Shaping a minibinder against a response regulator domain

The target is a response regulatory domain-containing protein from the bacterial family Arcobacteraceae. The site is made mostly of loops, where exposed aromatic and methionine side chains lie among charged and polar ones. Every structure and every change in binding described here is predicted by a computational model, with nothing measured.

Target sequence: MQCLIIEDDNYKSEHLQNILQEYFDLSVEIKTAYKSGLIEALKPKYDFILLDMSMLTFDISSQEKGGRPRHFAGKEIMLQMKRRNVLTPVIIITQFENFGEDTEKINLIDLTKQLKDIGYQGYKKTIFYNMTKNEWQDELIETICSIQGDKK

Starting binder, 70 residues: QPPYYSPGLYTVEEARELIAFLYRQLRQLAEQARRSGDPRAEEAYRRQAERKERLFREAKELLAELEAAQ

Structure prediction before any mutation:
Amino acid sequence: MQCLIIEDDNYKSEHLQNILQEYFDLSVEIKTAYKSGLIEALKPKYDFILLDMSMLTFDISSQEKGGRPRHFAGKEIMLQMKRRNVLTPVIIITQFENFGEDTEKINLIDLTKQLKDIGYQGYKKTIFYNMTKNEWQDELIETICSIQGDKK
Amino acid sequence: QPPYYSPGLYTVEEARELIAFLYRQLRQLAEQARRSGDPRAEEAYRRQAERKERLFREAKELLAELEAAQ
């Protein structure tokens, strides 16, 4: 089983990887920016994707300087996946309850509604990541088990 | 250490956008740390914030350089 994690925070991505590998026999690929994440997400080789909402356009590296922030990068990736008729299951995992700035600011409830309204058939759910409670981990594992059951 | 942000690659408005983006994430992490009530979780949130705090400071320096060049 292969998982893609699109997440710019090393602490969160390592934590997610450790949880997944504790419960599943899988390989994990990690992308840390909008552009590299989108390119990888369009490939038909992943069984599911863990997707953060906000990130920079490009990786901060020897080749790129990060570019502008994208407050809704995860939503944009899902829109592109729908447009390209990709079916890979997506689980949005966010640590934040508020998104955007100024007149475009929305909360997690509003974001979840917008994600559902995209109509991407691979969208499974949005999970709120929390370091002090483990209930979100059970929800994540249950969702991944459901994805495995659908692949019969 | 090389700077993460180069003045030649950003406008004043883009630097302000980056500052606001990092500030909002840092504020939410600080709130989560405060709400946790658990010293281990507070340490985890602090370690998570360290890279963002450096990027935030560098983004403010970038803005100051861009404004001085106007």

The binder meets the site with an N-terminal loop and two helices. Its first helix runs past the target's Pro69 and Phe96, while its second faces the target's Tyr11 and Met131. Each variant makes a few swaps in the parent, meaning the best design so far, and is compared with it.

What happens with Glu17Asp and Phe21Ile in the first helix? Glu17 forms a salt bridge with the target's Arg68, and Phe21 nestles among target residues Ser54, Met55, Leu56, Pro69 and His71. The pair is predicted to be harmless, and the parent stays. Ile21 retains only His71, while Asp17 loses its bridge and sits near the target's like-charged Glu101. However, the binder shifts, bringing its Tyr10 and Leu18 against the target's Pro69, which may offset the losses.

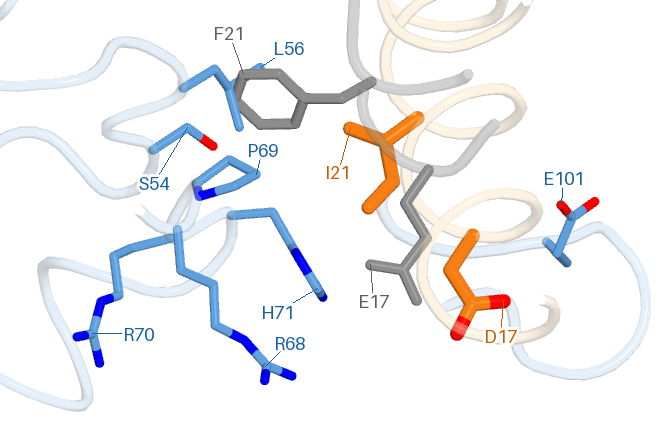
Phe21Ile and Glu17Asp near target Arg68, His71 and Glu101, with old side chains gray, new ones orange and target residues blue. Each close-up shows one of several predicted models, with close polar atoms joined by dashes; a bond that most other predictions lack is treated as absent in the text.

How do Tyr4Glu and Leu29Trp fare? Tyr4, in the binder's loop, rests on the target's Ile60, and Leu29, in the first helix, lies against the target's Phe96. This variant scores far below the parent and has no reliable placement on the target. Tryptophan may be too bulky beside Phe96, though losing the loop's aromatic ring could also matter.

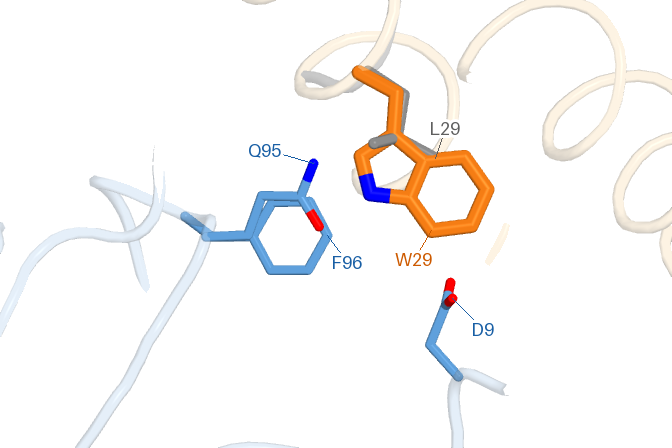
Leu29Trp, overlaid on the parent's pose, with target Asp9, Gln95 and Phe96.

What about Leu9Asn in the loop and Gln48Leu in the second helix? Leu9 touches the target's Lys65. Gln48 hydrogen-bonds to target Asp9 and Gln95 and leans on Tyr11 and Met131. The variant ranks higher and becomes the parent. Asn9 makes no lasting contact, but Leu48 settles among the target's Tyr11, Tyr129 and Met131, and binder Lys52 and Arg24 gain salt bridges to target Asp8 and Asp102, respectively. Leucine probably suits this patch of rings and sulfur better than an amide, which must shed water to be buried, although its effect is not isolated.

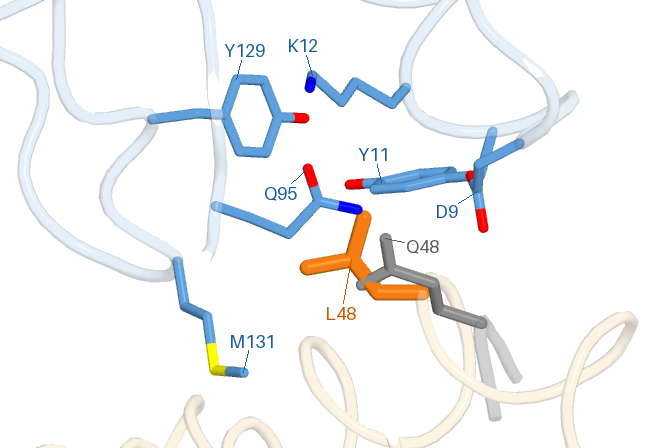
Gln48Leu among target Asp9, Tyr11, Gln95, Tyr129 and Met131.

Can the first helix take Phe21Trp and Leu29Glu? Phe21 occupies the patch around the target's Leu56 and Pro69, and Leu29 now touches target Gln95, Phe96 and Met131. The swaps are expected to hurt badly, and the predicted arrangement is uncertain. A larger ring could crowd the first patch, while glutamate would put a charge in the largely nonpolar second one.

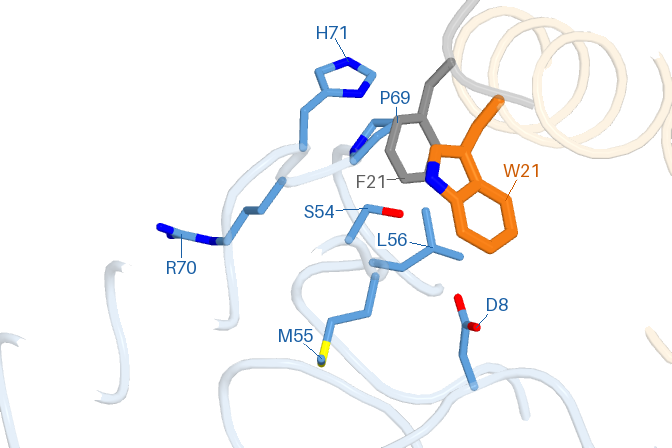
Phe21Trp with target Ser54, Met55, Leu56, Pro69 and His71.

What do Glu17Gln, Leu29Phe and Leu48Asp do together? Glu17 pairs with the target's Arg68, Leu29 contacts its Phe96, and Leu48 sits by its Tyr11 and Tyr129. The combination ranks much lower, with no dependable binding mode. Removing a salt bridge, enlarging one leucine and replacing another with an acid are all plausible costs that cannot be separated here.

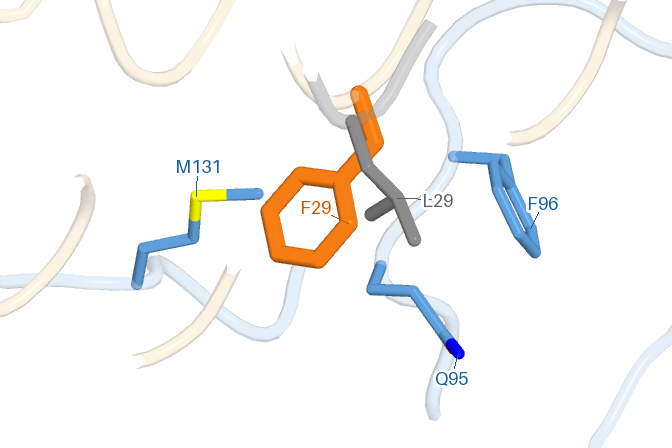
Leu29Phe, overlaid on the parent's pose, beside target Gln95, Phe96 and Met131.

Where does Tyr5Phe with Leu48Ala land? Tyr5, in the loop, only grazes the target's Gln63 and Glu64, whereas Leu48 reaches target Tyr11, Tyr129 and Met131. This variant scores below the parent. Phe5 finds the target's Ile60, but Ala48 keeps only Tyr11. A methyl group is probably too short to cover the surface that leucine spans.

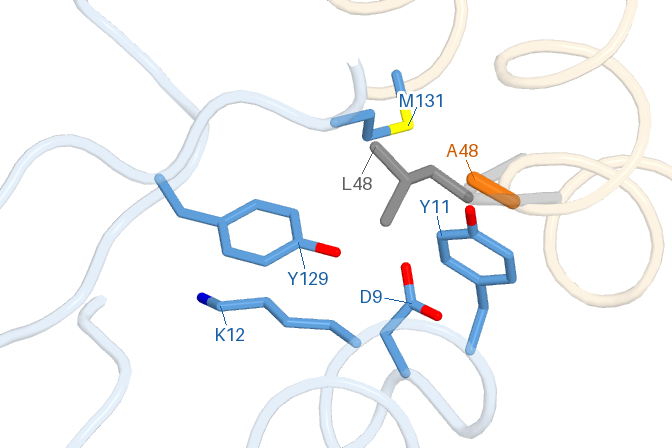
Leu48Ala with target Tyr11, Tyr129 and Met131.

How does the interface respond to Gln25Lys, Leu29Tyr and Arg47Glu? Gln25 and Leu29, a turn apart in the first helix, both lie on the target's Phe96, and Arg47, in the second, lies on its Tyr11. The set is predicted to be very harmful, and the new contacts cannot be trusted. Added charge and bulk around Phe96 may be responsible, as may the charge reversal beside Tyr11.

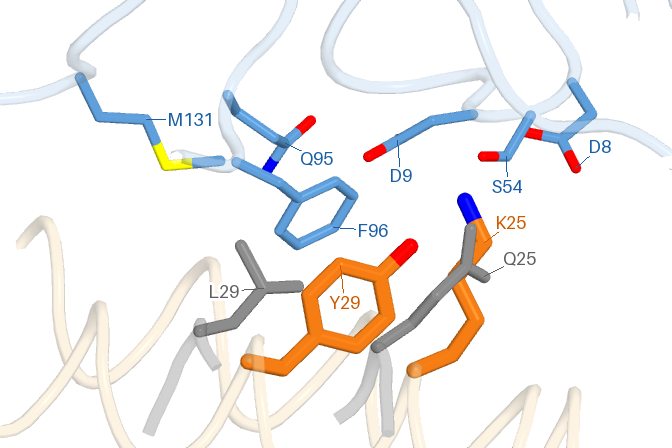
Gln25Lys and Leu29Tyr near target Gln95, Phe96 and Met131.

What follows from Tyr10His and Gln25Phe? Tyr10, in the binder's loop, lies along the target's Lys65 and Gly67 and hydrogen-bonds to their backbone, while Gln25 meets the target's Phe96. The variant ranks far lower, and its position on the target is unclear. Histidine may be too short to make tyrosine's hydrogen bonds, and a rigid ring may not fit where glutamine does.

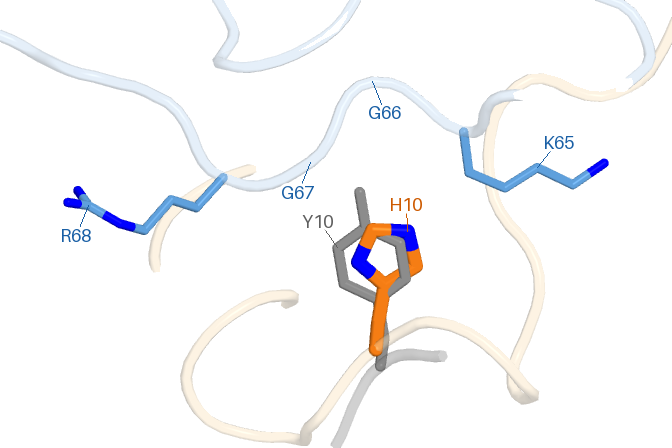
Tyr10His beside target Lys65, Gly66, Gly67 and Arg68.

Do Asp38Asn and Leu48Tyr change the picture? Asp38, between the binder's helices, touches the target's Thr132, and Leu48 occupies the patch by its Met131. They are expected to hurt a great deal, leaving no convincing model of the complex. Tyrosine might seem a natural partner for the target's own tyrosines, but it may need more room than is available. The lost charge at position 38 could contribute too.

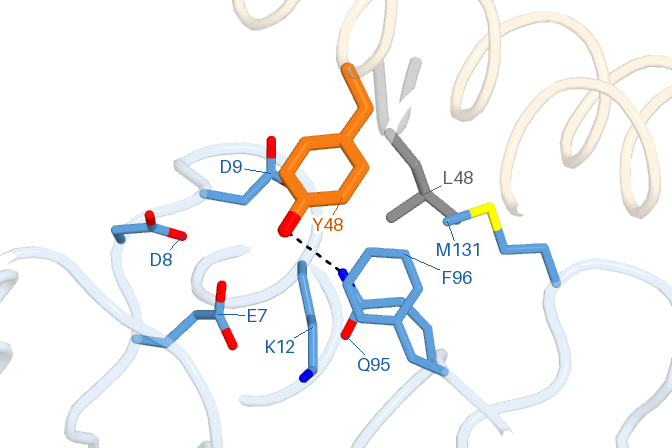
Leu48Tyr with target Asp9, Lys12, Gln95 and Met131.

What is the effect of Tyr5His and Arg47Trp? Tyr5 brushes the target's Gln63 and Glu64, and Arg47 rests against its Tyr11. The variant scores about level with the parent and is not carried forward. His5 has no stable partner, and Trp47 still contacts Tyr11. Arginine and tryptophan both offer a flat face to an aromatic ring, which may explain why either serves.

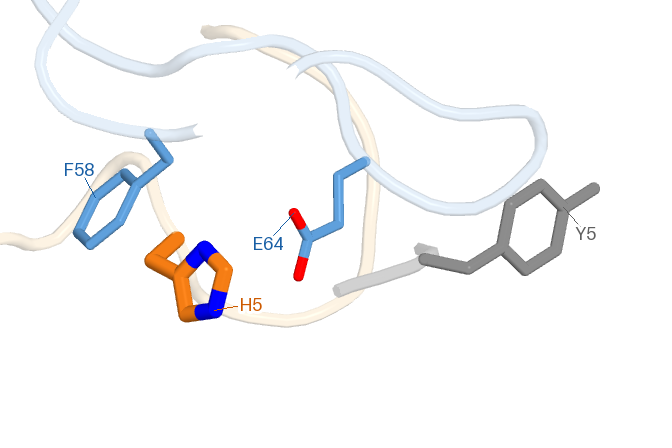
Tyr5His near target Phe58 and Glu64, with the parent overlaid on the variant's pose.

And Leu18Asn with Leu48Lys? Leu18, in the first helix, contacts the target's Leu56, while Leu48 contacts its Tyr11, Tyr129 and Met131. This pair scores far below the parent, and the model cannot place it with confidence. Both swaps bring polar groups to hydrophobic contacts, and the lysine might also be repelled by the target's nearby Lys12.

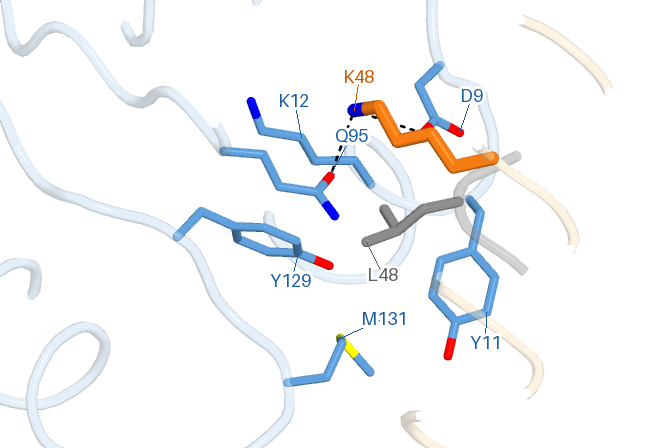
Leu48Lys among target Tyr11, Lys12, Tyr129 and Met131.

How do Tyr4Glu, Phe21Leu and Leu48Met compare with the parent? Tyr4 now scarcely reaches the target's Glu64, Phe21 covers the patch around its Leu56, and Leu48 the one around its Tyr129. The trio ranks much lower. The binder shifts and Glu4 meets the target's Ile60, but Leu21 loses target Ser54, Met55 and Leu56, and Met48 trades target Met131 for Gln95. Poorer packing on both helices may add up. Still, isoleucine at position 21 loses more contacts in a variant that holds level, so the contacts explain this only partly.

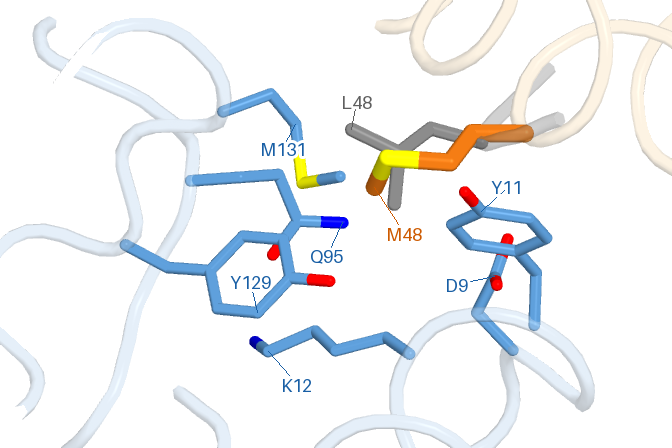
Leu48Met with target Tyr11, Gln95, Tyr129 and Met131.

What if Gln32Glu and Leu48Asp add an acid to each helix? Gln32 hydrogen-bonds to the backbone of the target's Gln95, and Leu48 lies against its Tyr11, Tyr129 and Met131. The change is predicted to be strongly harmful, with no trustworthy pose. Aspartate would sit on a hydrophobic patch near the target's Asp9, a likely penalty, and a charged glutamate cannot donate a hydrogen bond as glutamine can.

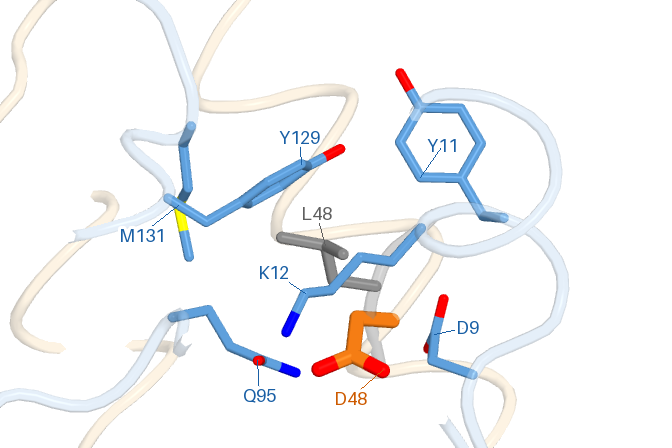
Leu48Asp, overlaid on the parent's pose, near target Asp9, Tyr11 and Met131.

What comes of Pro3Ser, Arg24Ala and Ser36Thr? Pro3, in the loop, skims the target's Glu64. In the first helix, Arg24 forms salt bridges with target Glu101 and Asp102, and Ser36 just reaches target Thr132. The set is predicted to be helpful, and all three swaps enter the parent. Neither Ser3 nor Ala24 holds a contact, but Thr36 presses against Thr132 and hydrogen-bonds to it, while binder Ala41 and Tyr45 gain contacts with the target's Met131. Threonine's extra methyl may make this end fit more snugly. The lost salt bridges may have been worth little, as is common near water.

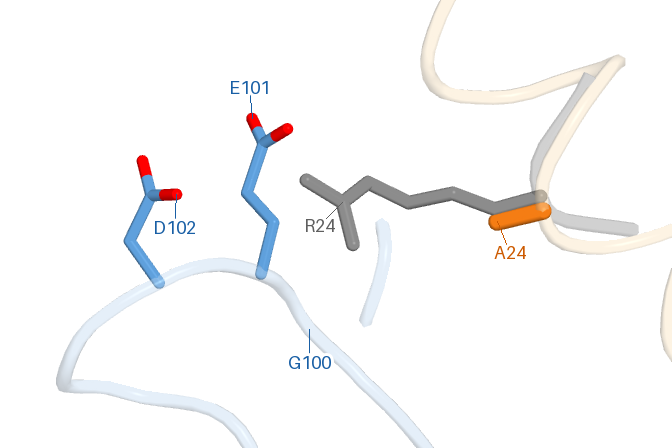
Arg24Ala beside target Gly100, Glu101 and Asp102.

How do Gln25Ile, Gln28Ile and Ala41Gly play out? Both glutamines lie on the target's Phe96, and Gln28 also hydrogen-bonds to the backbone of its Glu97 and Asn98. Ala41, in the second helix, touches the target's Met131. The variant scores far below the new parent, and its docking is uncertain. Isoleucine's side chain cannot make those hydrogen bonds, and glycine tends to loosen helices, so several causes are possible.

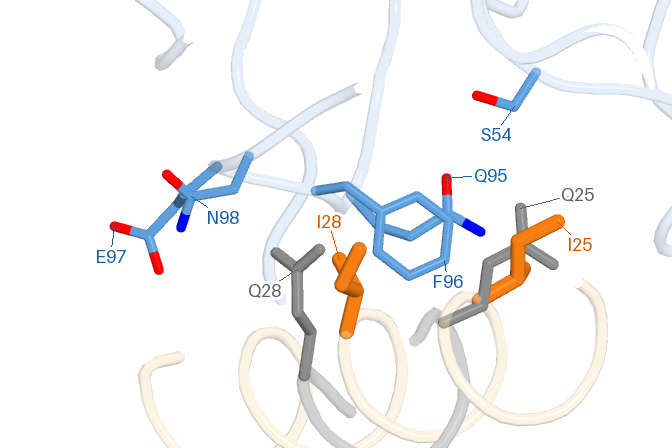
Gln28Ile and Gln25Ile, overlaid on the parent's pose, with target Phe96, Glu97 and Asn98.

What about the polar swaps Gln25Asn and Arg47Asn? Gln25 leans on the target's Phe96, and Arg47 on its Tyr11. These are expected to hurt severely, and no reliable interface emerges. Longer polar side chains can lay their carbon stems against a ring, and asparagine may lack the reach. It also favors helices less than either residue it replaces.

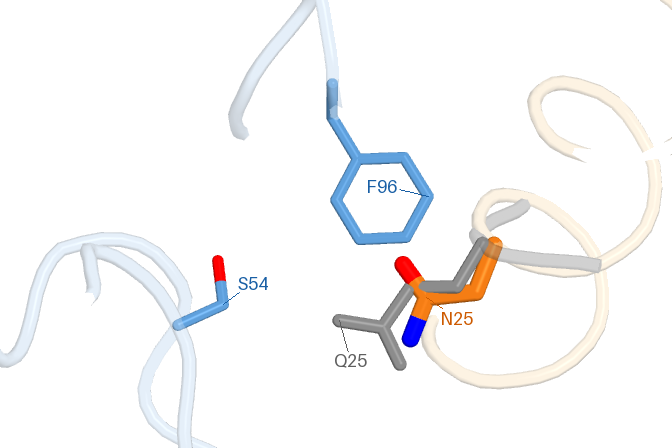
Gln25Asn near target Ser54 and Phe96.

Where do Leu22Tyr and Tyr45Leu leave the design? Leu22, in the first helix, has no consistent target contact. Tyr45, in the second, touches the target's Met131 and hydrogen-bonds to its backbone. The variant ranks higher, and both swaps are kept. Tyr22 reaches the target's Leu56, as does binder Leu18, while Leu45 stays against Met131 without the hydrogen bond. Fuller coverage of Leu56 is a plausible reason, though neither swap is tested alone.

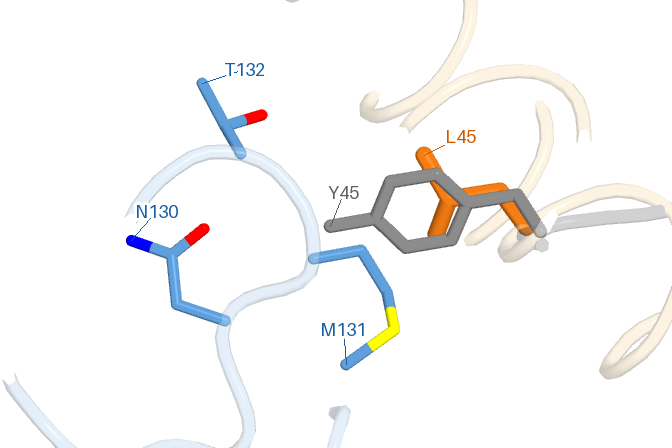
Tyr45Leu with target Asn130, Met131 and Thr132.

That variant is the best overall and ranks far higher than the start, with a confidently predicted interface. It carries Pro3Ser, Leu9Asn, Leu22Tyr, Arg24Ala, Ser36Thr, Tyr45Leu and Gln48Leu.

Final sequence: QPSYYSPGNYTVEEARELIAFYYAQLRQLAEQARRTGDPRAEEALRRLAERKERLFREAKELLAELEAAQ

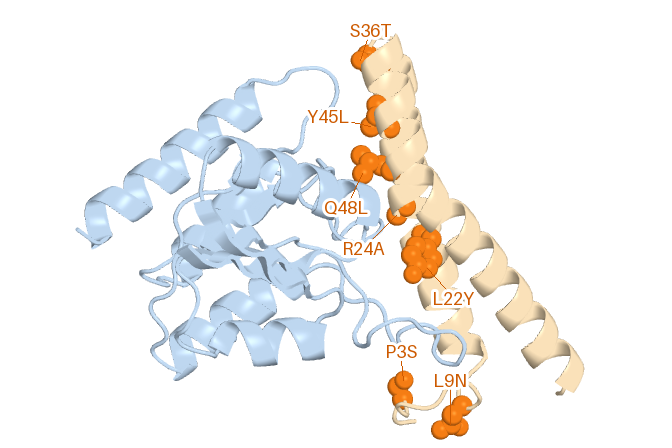
The final complex, with the target pale blue, the binder pale orange and side chains that differ from the start as orange spheres.

So what does this target want? Because the swaps always come in groups, lessons about single positions are inferences. The predictions favor a medium-sized hydrophobic side chain at binder position 48, against the target's Tyr11, Tyr129 and Met131. Leucine does best, and every variant replacing it ranks lower, even with methionine. Around the target's Phe96, they favor binder Leu29 alongside Gln25 and Gln28, with Gln28 and Gln32 hydrogen-bonding to the target's backbone.

At the target's Leu56, the favored design presents Leu18, Phe21 and Tyr22, although isoleucine at 21 is tolerated in a shifted pose. Toward the edges, it uses Tyr10 to hydrogen-bond to the loop around target Gly67, Thr36 to engage target Thr132, and a long, flat-ended side chain at 47 to cover target Tyr11. The salt bridges of binder Arg24 appear dispensable.

The predictions argue against charges or aromatic rings at binder positions 29 and 48, against trimming 48 to alanine, and against casually replacing Gln25, whose length may matter as much as its polarity.